A lysine with two aspartates nearby is the most distinctive residue of this site on the CheY-like chemotaxis protein from Tahibacter. It sits in a loop next to a largely hydrophobic helical surface, and the design facing it is a 63-residue minibinder. All structures and outcomes here come from computed predictions, with no affinity measured.

Target sequence: MAGSIPWQGGRTVVVDDNTAAASMLADFLRLIGHDSEVLPISDVTTLARDILARAPDIAFLDLGLAHIDGRDLAATLRAMGCTSHLVAITGYGRPEDMESTRQAGFDQHWTKPLDVDRVERFMASPPRR

Starting binder: MKMTKKEKIEEIVRNLLQIPWIIEVAEDYIEDGKEYPDFTLKEAKKSIKKRLKTIIKLIKEIL

The two are predicted to dock like this:
């Protein structure tokens, strides 16, 4: 199982209401060879549909979006049949429960501030179930 | 420990990309009064200053 070809040139989406943080992640992902798109923030249902329409391999979702909970978004995505790898990004210092994010449907849980080394290592080793 | 020019450019980019993410955390602290157990505003300022100094140093070495 673990002998797969490393993931190369996948499709990603980024959802974060901090425009500078989101743009930097998308730009870094593009720099290292992946397609990346920052999606506008809307209501949970509309945003879930937008993510599904793009069929990303990986979605990076901030948990602390100003008017929606990223866990609600992940749960909605999974209920709608999303199979994308979901990475939760949480505000530093907020109490977060890895079990809560896993129960919502996230595969990964990352704390802020993001770390370019962590992103690079993660993208070099394709997601596994 | 001599870095190649390519390695210096990569390190410059790495430091530049990290700064907005550190600023994001500092903004949360300033705007919302959130206290972070492992990453304070003082540490954010220190990290940004260190990264800017590293960027400037490496640019001078390439030029």
């Amino acid at each position: 199982m673990a002998g797969s070809i490393p993931w190369q040139g996948g499709r990603t989406v980024v959802v974060d209401d901090n425009t500078a943080a989101a743009s930097m992640l998308a730009d870094f992902l593009r720099l290292i060879g992946h397609d990346s798109e920052v999606l506008p923030i809307s209501d949970v249902t509309t945003l879930a549909r937008d993510i599904l329409a793009r069929a990303p391999d990986i979605a990076f979702l901030d948990l602390g979006l100003a008017h929606i909970d990223g866990r609600d978004l992940a749960a909605t995505l999974r209920a709608m049949g999303c199979t994308s790898h979901l990475v939760a990004i949480t505000g530093y210092g907020r109490p977060e429960d890895m079990e809560s994010t896993r129960q919502a449907g996230f595969d990964q849980h990352w704390t802020k501030p993001l770390d370019v080394d962590r992103v690079e290592r993660f993208m070099a080793s394709p997601p596994r179930r | 420990m001599k870095m190649t020019k390519k390695e210096k450019i990569e390190e410059i980019v790495r430091n530049l990309l990290q700064i907005p993410w550190i600023i994001e955390v500092a903004e949360d602290y300033i705007e919302d009064g959130k206290e972070y157990p492992d990453f304070t505003l003082k540490e954010a300022k220190k990290s940004i200053k260190k990264r800017l100094k590293t960027i400037i140093k490496l640019i001078k070495e390439i030029l």

Each step makes replacements in the parent, meaning the best design so far.

## Step 1: R14E/W21R

Both replacements are in the binder's first helix. Arg14 touches target Val116 and forms salt bridges with Asp117 and Glu120, while Trp21 lies among target Ala21, Met24, Leu25 and Leu114 through Val116.

R14E/W21R is predicted to make the binder inferior to the parent. No reliable pose emerges. An acid facing acids and a charge in a hydrophobic patch are both plausible causes.

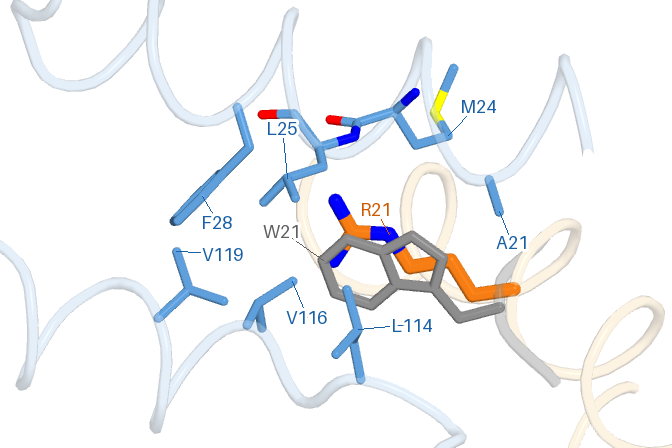
W21R laid onto the parent's pose, with the old side chain gray, the new one orange and target residues, including Met24, Leu25 and Leu114, blue. The close-ups each come from a single predicted structure, whose polar contacts are dashed; some don't hold up in repeat predictions, and the text doesn't count them.

## Step 2: V25Q/F39M

Binder Val25, in the first helix, rests against target Lys112 and Pro113. Phe39, in the binder's loop, meets the same proline.

In the model, this variant binds more weakly than the parent. Its placement is uncertain, so contacts cannot explain the loss, though polar glutamine may be a poor partner for the proline ring.

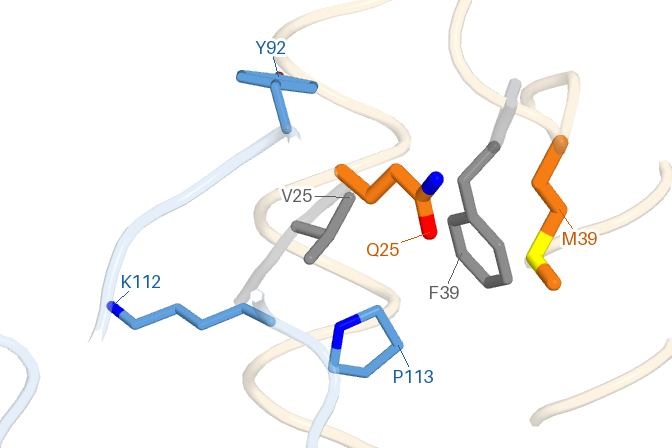
V25Q/F39M beside target Tyr92, Lys112 and Pro113.

## Step 3: L17A/F39M

Binder Leu17 lies against target Met24 and Phe28. Its replacement comes with the same loop change opposite target Pro113.

With L17A/F39M, the complex is expected to form more readily, and this becomes the parent. Ala17 and Met39 keep the old partners, and binder Asp38 gains a hydrogen bond to target Thr111. That bond may help, but neither replacement can be credited alone.

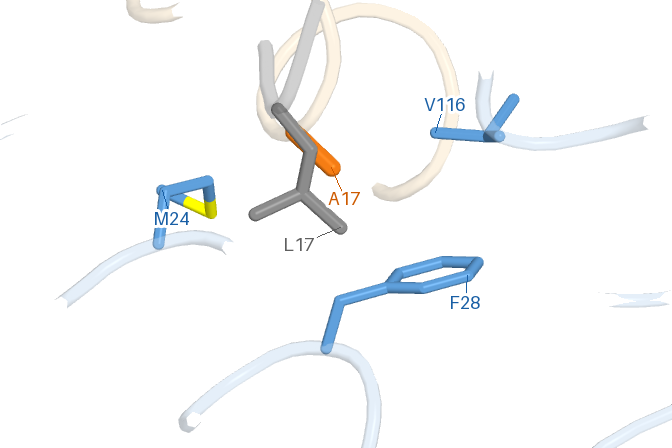
L17A with target Met24, Phe28 and Val116.

## Step 4: R14K/A17K

Lysine replaces both binder Arg14, which pairs with target Asp117 and Glu120, and binder Ala17, which touches target Met24 and Phe28.

For this variant, predicted affinity is far lower than the parent's. The model cannot place it with confidence. R14K preserves the charge, so the likelier problem is Lys17, which would bring a charged group onto a hydrophobic surface.

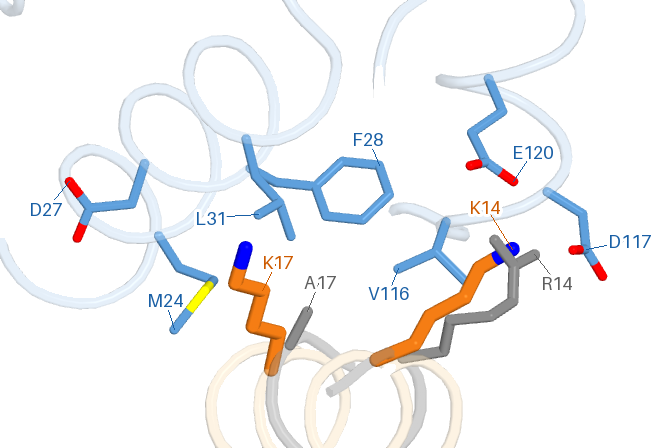
R14K/A17K laid onto the parent's pose, near target Met24, Phe28, Asp117 and Glu120.

## Step 5: R14E/K34R

Binder Arg14 again exchanges its positive charge for a negative one opposite target Asp117 and Glu120. Lys34, in the binder's loop, touches target Tyr92.

The prediction puts R14E/K34R far below the parent, with no dependable pose. Since K34R is conservative, the natural suspect is Glu14, which would turn salt bridges into repulsion.

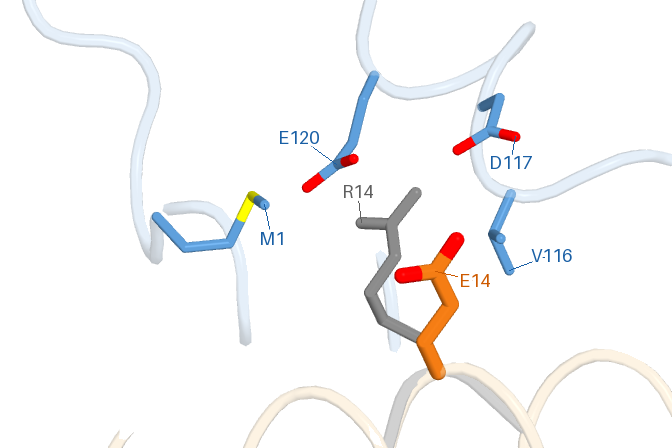
R14E laid onto the parent's pose, facing target Val116, Asp117 and Glu120.

## Step 6: E10K/M39F

Binder Glu10, in the first helix, touches target Met1. Binder Met39, against target Pro113, returns to phenylalanine.

This binder is computed to bind far more strongly and takes over as the parent. Lys10 meets target Ile32 and forms a salt bridge with Glu120, while Phe39 stays on target Pro113. Binder Val13 and Arg14 pick up target Phe28, although binder Trp21 loses some contacts. A positive charge near the target's acids probably helps, but the restored ring may share the credit.

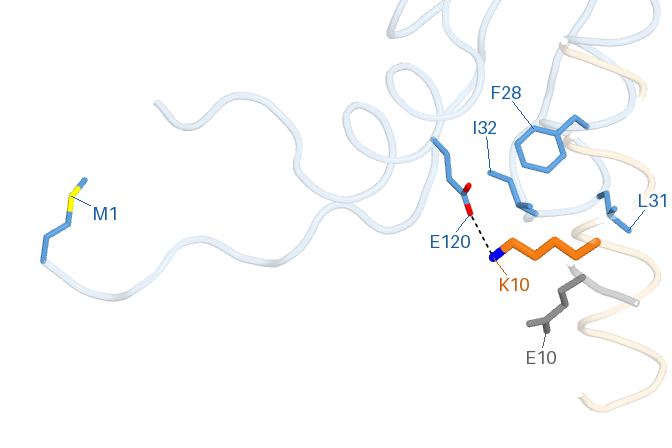
E10K among target Phe28, Leu31, Ile32 and Glu120.

## Step 7: K10Q/F39S

The same binder positions now become neutral and polar. In the parent, Lys10 engages target Ile32 and Glu120, and Phe39 covers target Pro113.

After K10Q/F39S, the modelled complex forms far less readily. Neither new side chain holds a lasting contact, and binder Val13 and Arg14 lose target Phe28. Removing the salt bridge, the loop's hydrophobic packing or both could account for this.

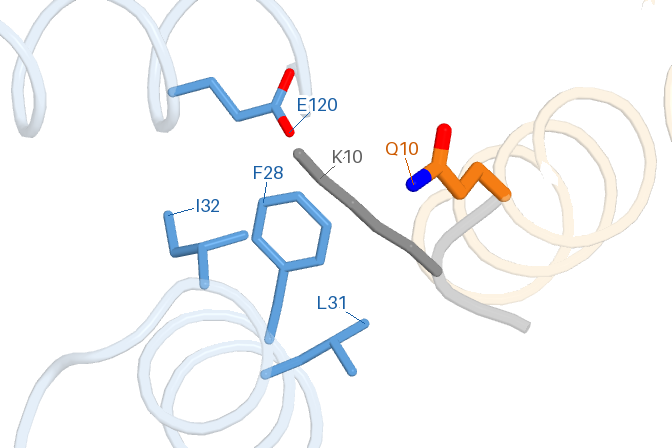
K10Q with target Phe28, Leu31, Ile32 and Glu120.

## Step 8: W21V/Y36E

In this parent, binder Trp21 spans target Asp16, Ala21, Ala22, Leu25 and Leu114. Tyr36, in the binder's loop, touches target Gly91 and Lys112.

Predicted affinity for W21V/Y36E is far lower than the parent's, and no convincing pose appears. Valine probably cannot fill the space of an indole ring, although the new loop charge may also cost something.

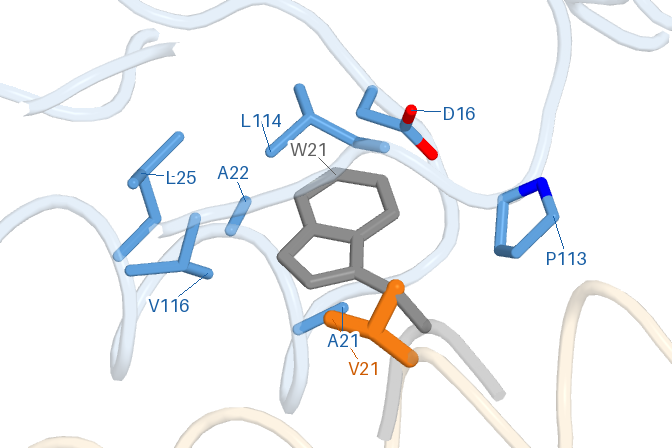
W21V laid onto the parent's pose, near target Ala21, Leu25 and Leu114.

## Step 9: A17L/P20L/D28A

All three replacements lie in the binder's first helix. Ala17 touches target Met24, Pro20 touches target Ala21 and Met24, and Asp28 has no regular partner.

Together they are predicted to make a superior binder, which becomes the parent. Leu17 reaches target Ala21, Met24, Leu25 and Val116, and Leu20 covers target Ala20, Ala21 and Met24. Ala28 stays out of contact. Binder Ile9 and Val13 gain packing, while binder Trp21 gives up target Asp16, Ala21 and Leu25.

Leucine at 17 was dropped in the favorable step 3, so its value may depend on its neighbors. Replacing proline could also regularize the helix while adding hydrophobic surface. These effects cannot be separated here.

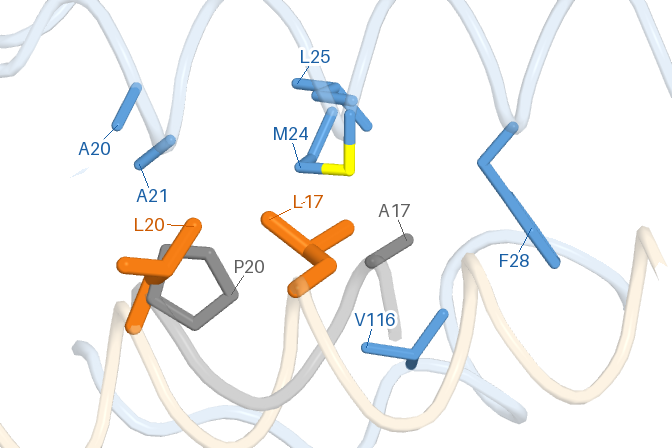
A17L/P20L against target Ala20, Ala21, Met24, Leu25 and Val116.

## Step 10: R14K/I55T

Binder Arg14 now lies on target Phe28 and Val116 and pairs with Asp117. Ile55, in the binder's second helix, makes no consistent target contact.

This variant is computed to bind about as strongly as the parent, which is kept. Lys14 preserves the packing and pairs with target Asp117 and Glu120, while Thr55 remains uninvolved. Either basic residue seems to serve at 14, which supports blaming Lys17 in step 4.

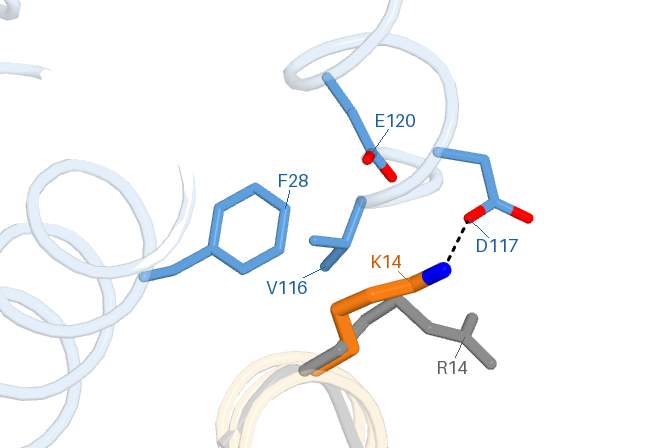
R14K with target Phe28, Val116, Asp117 and Glu120.

## Step 11: Y36F/P37L

In the binder's loop, Tyr36 rests on target Tyr92 and Gly93, and Pro37 also meets that tyrosine.

With Y36F/P37L, the complex is expected to form far less readily. Neither new residue stays on the target. Binder Gln18 also loses its hydrogen bond to target Val116, and binder Trp21 its packing there. Proline restricts the backbone, so its removal may reshape the loop and disturb how the helix sits.

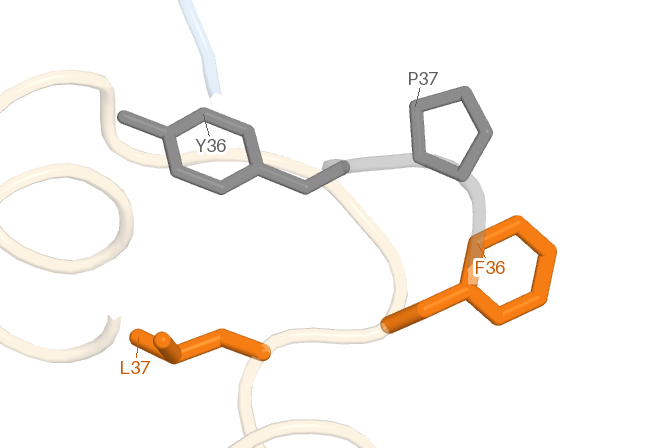
Y36F/P37L with the parent laid onto the new pose and no target residue close enough to draw.

## Step 12: L17V/Q18N

Binder Leu17 contacts target Ala21, Met24, Leu25 and Val116. Its neighbor Gln18 hydrogen-bonds to the backbone of target Leu114 and Val116.

The variant's computed affinity is far lower than the parent's. Val17 keeps only target Met24 and Val116, and Asn18 touches that valine without making the hydrogen bonds. Since alanine was acceptable at 17 earlier, the shorter amide's lack of reach may be the larger problem.

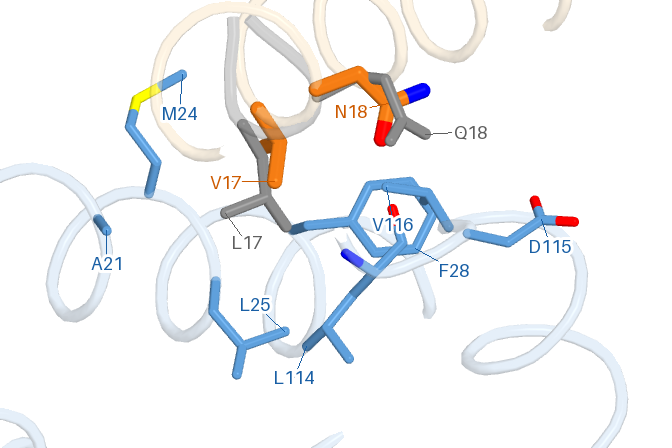
L17V/Q18N near target Met24, Leu25, Leu114 and Val116.

## Step 13: Q18K/I22V

Binder Gln18, bonded to the target backbone, is replaced along with binder Ile22, which leans on target Pro113.

Q18K/I22V is predicted to leave the binder far inferior to the parent. Lys18 only grazes target Pro113, and Val22 loses steady contact. The pose shifts, pairing binder Lys6 with target Glu120 and binder Lys10 with target Asp117. These salt bridges apparently cannot make up for the losses, which include an amide able to both donate and accept hydrogen bonds.

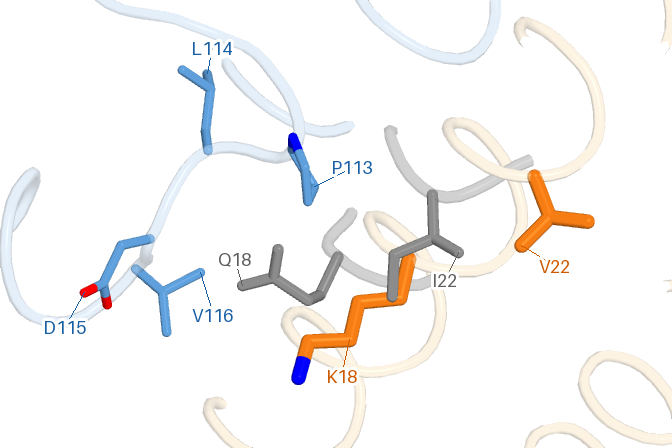
Q18K/I22V along target Pro113, Leu114, Asp115 and Val116.

## Step 14: K6R/E24K

Binder Lys6 just brushes target Leu31. Binder Glu24 forms a salt bridge with target Lys112 and a hydrogen bond with target Asn18, but also sits close to the target's acidic Asp16 and Asp62.

In the model, this variant binds far more weakly than the parent and has no trustworthy pose. The charge reversal is the likelier cause, suggesting that pairing with target Lys112 matters more than complementing the aspartates.

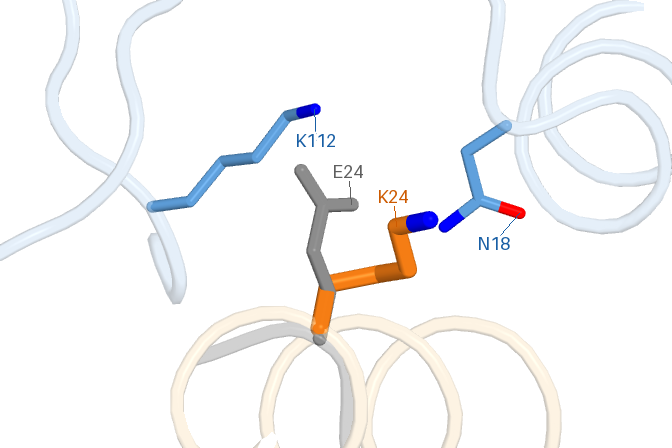
E24K laid onto the parent's pose, beside target Asn18 and Lys112.

## Step 15: Y36N/D38N

Back in the binder's loop, Tyr36 lies against target Tyr92 and Gly93, while Asp38 hardly reaches that tyrosine.

With Y36N/D38N, the complex is expected to form about as readily, and the parent stays. Neither asparagine keeps a target contact, while binder Glu24 gains packing on target Asn18. The ring at 36 thus looks dispensable, pointing toward P37L in step 11 and, less directly, W21V in step 8.

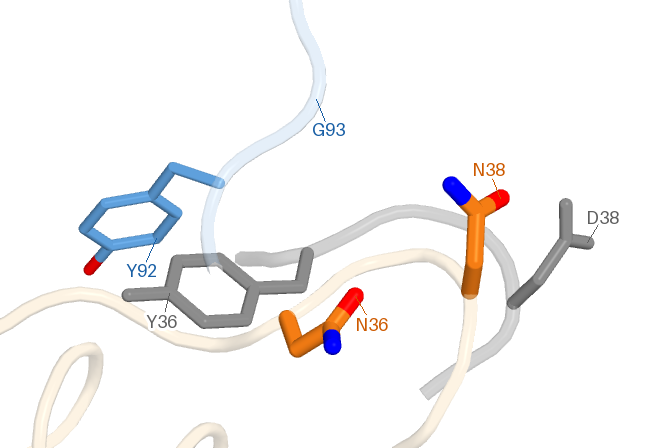
Y36N/D38N near target Tyr92 and Gly93.

## Step 16: E24H/V25F

Binder Glu24 engages target Asn18 and Lys112, and binder Val25 nestles among target Tyr92, Lys112 and Pro113.

Predicted affinity for E24H/V25F falls far below the parent's, and the pose is unresolved. Histidine would forfeit the salt bridge, and phenylalanine may be too bulky for valine's niche.

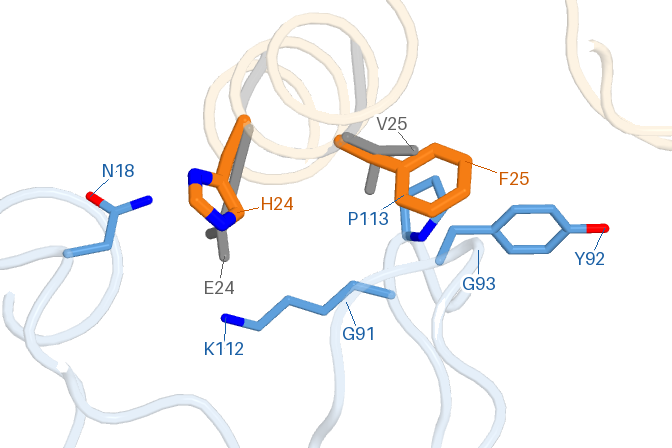
E24H/V25F laid onto the parent's pose, among target Asn18, Tyr92, Lys112 and Pro113.

## Step 17: L20M/E24S/D38E

Binder Leu20 covers target Ala20, Ala21 and Met24. Binder Glu24 bonds to target Asn18 and Lys112, and binder Asp38 skims target Tyr92.

These replacements are predicted to make a far poorer binder than the parent. Met20 retains only target Met24, Ser24 scarcely reaches target Asn18, and Glu38 has no stable partner. Binder Ile9 and Lys10 lose packing too. The missing salt bridge is a likely contributor, as in steps 14 and 16, though position 24 never changes alone.

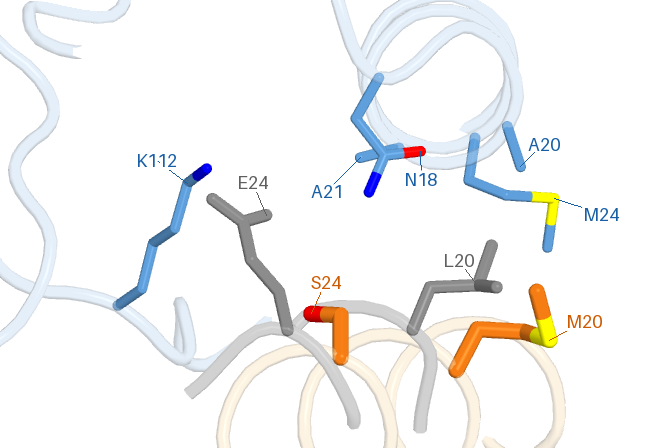
L20M/E24S with target Asn18, Ala20, Ala21, Met24 and Lys112.

## The overall best and what the target wants

The best design is the one from step 9, which ranks far above the start and has a confidently predicted interface. Its net replacements are E10K/P20L/D28A, since Leu17 and Phe39 both return.

Final binder: MKMTKKEKIKEIVRNLLQILWIIEVAEAYIEDGKEYPDFTLKEAKKSIKKRLKTIIKLIKEIL

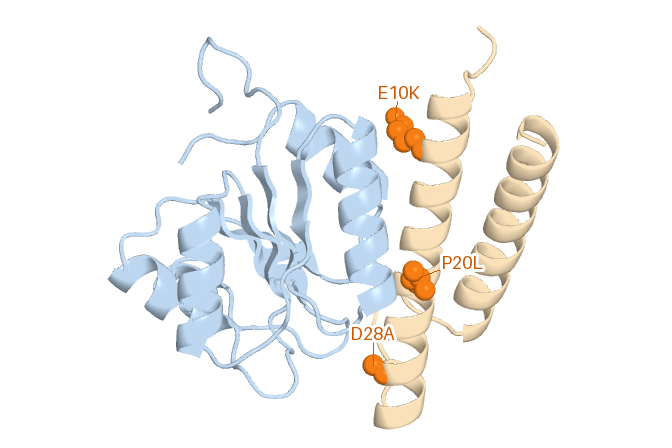
The whole final complex, with the target pale blue, the binder pale orange and side chains that differ from the start as orange spheres.

The predictions favor an interface carried mainly by the binder's first helix. It needs positive side chains at 10 and 14 for target Glu120 and Asp117, and hydrophobic ones at 13, 17 and 20 for the surface around target Met24 and Phe28. Further along, the favored binder has Gln18 reaching the backbone of target Leu114 and Val116, a large Trp21 and a compact Val25 around target Pro113, and Glu24 pairing with target Lys112. In the binder's loop, Pro37 and a hydrophobic residue at 39 look worth keeping, while 36 and 38 tolerate asparagine.

The predictions disfavor an acid at binder position 14, a charge at 17 or 21, a small residue at 21, a shorter or charged side chain at 18, a polar or bulky one at 25, and loss of the acid at 24. Because every step combines replacements, each of these preferences remains an inference.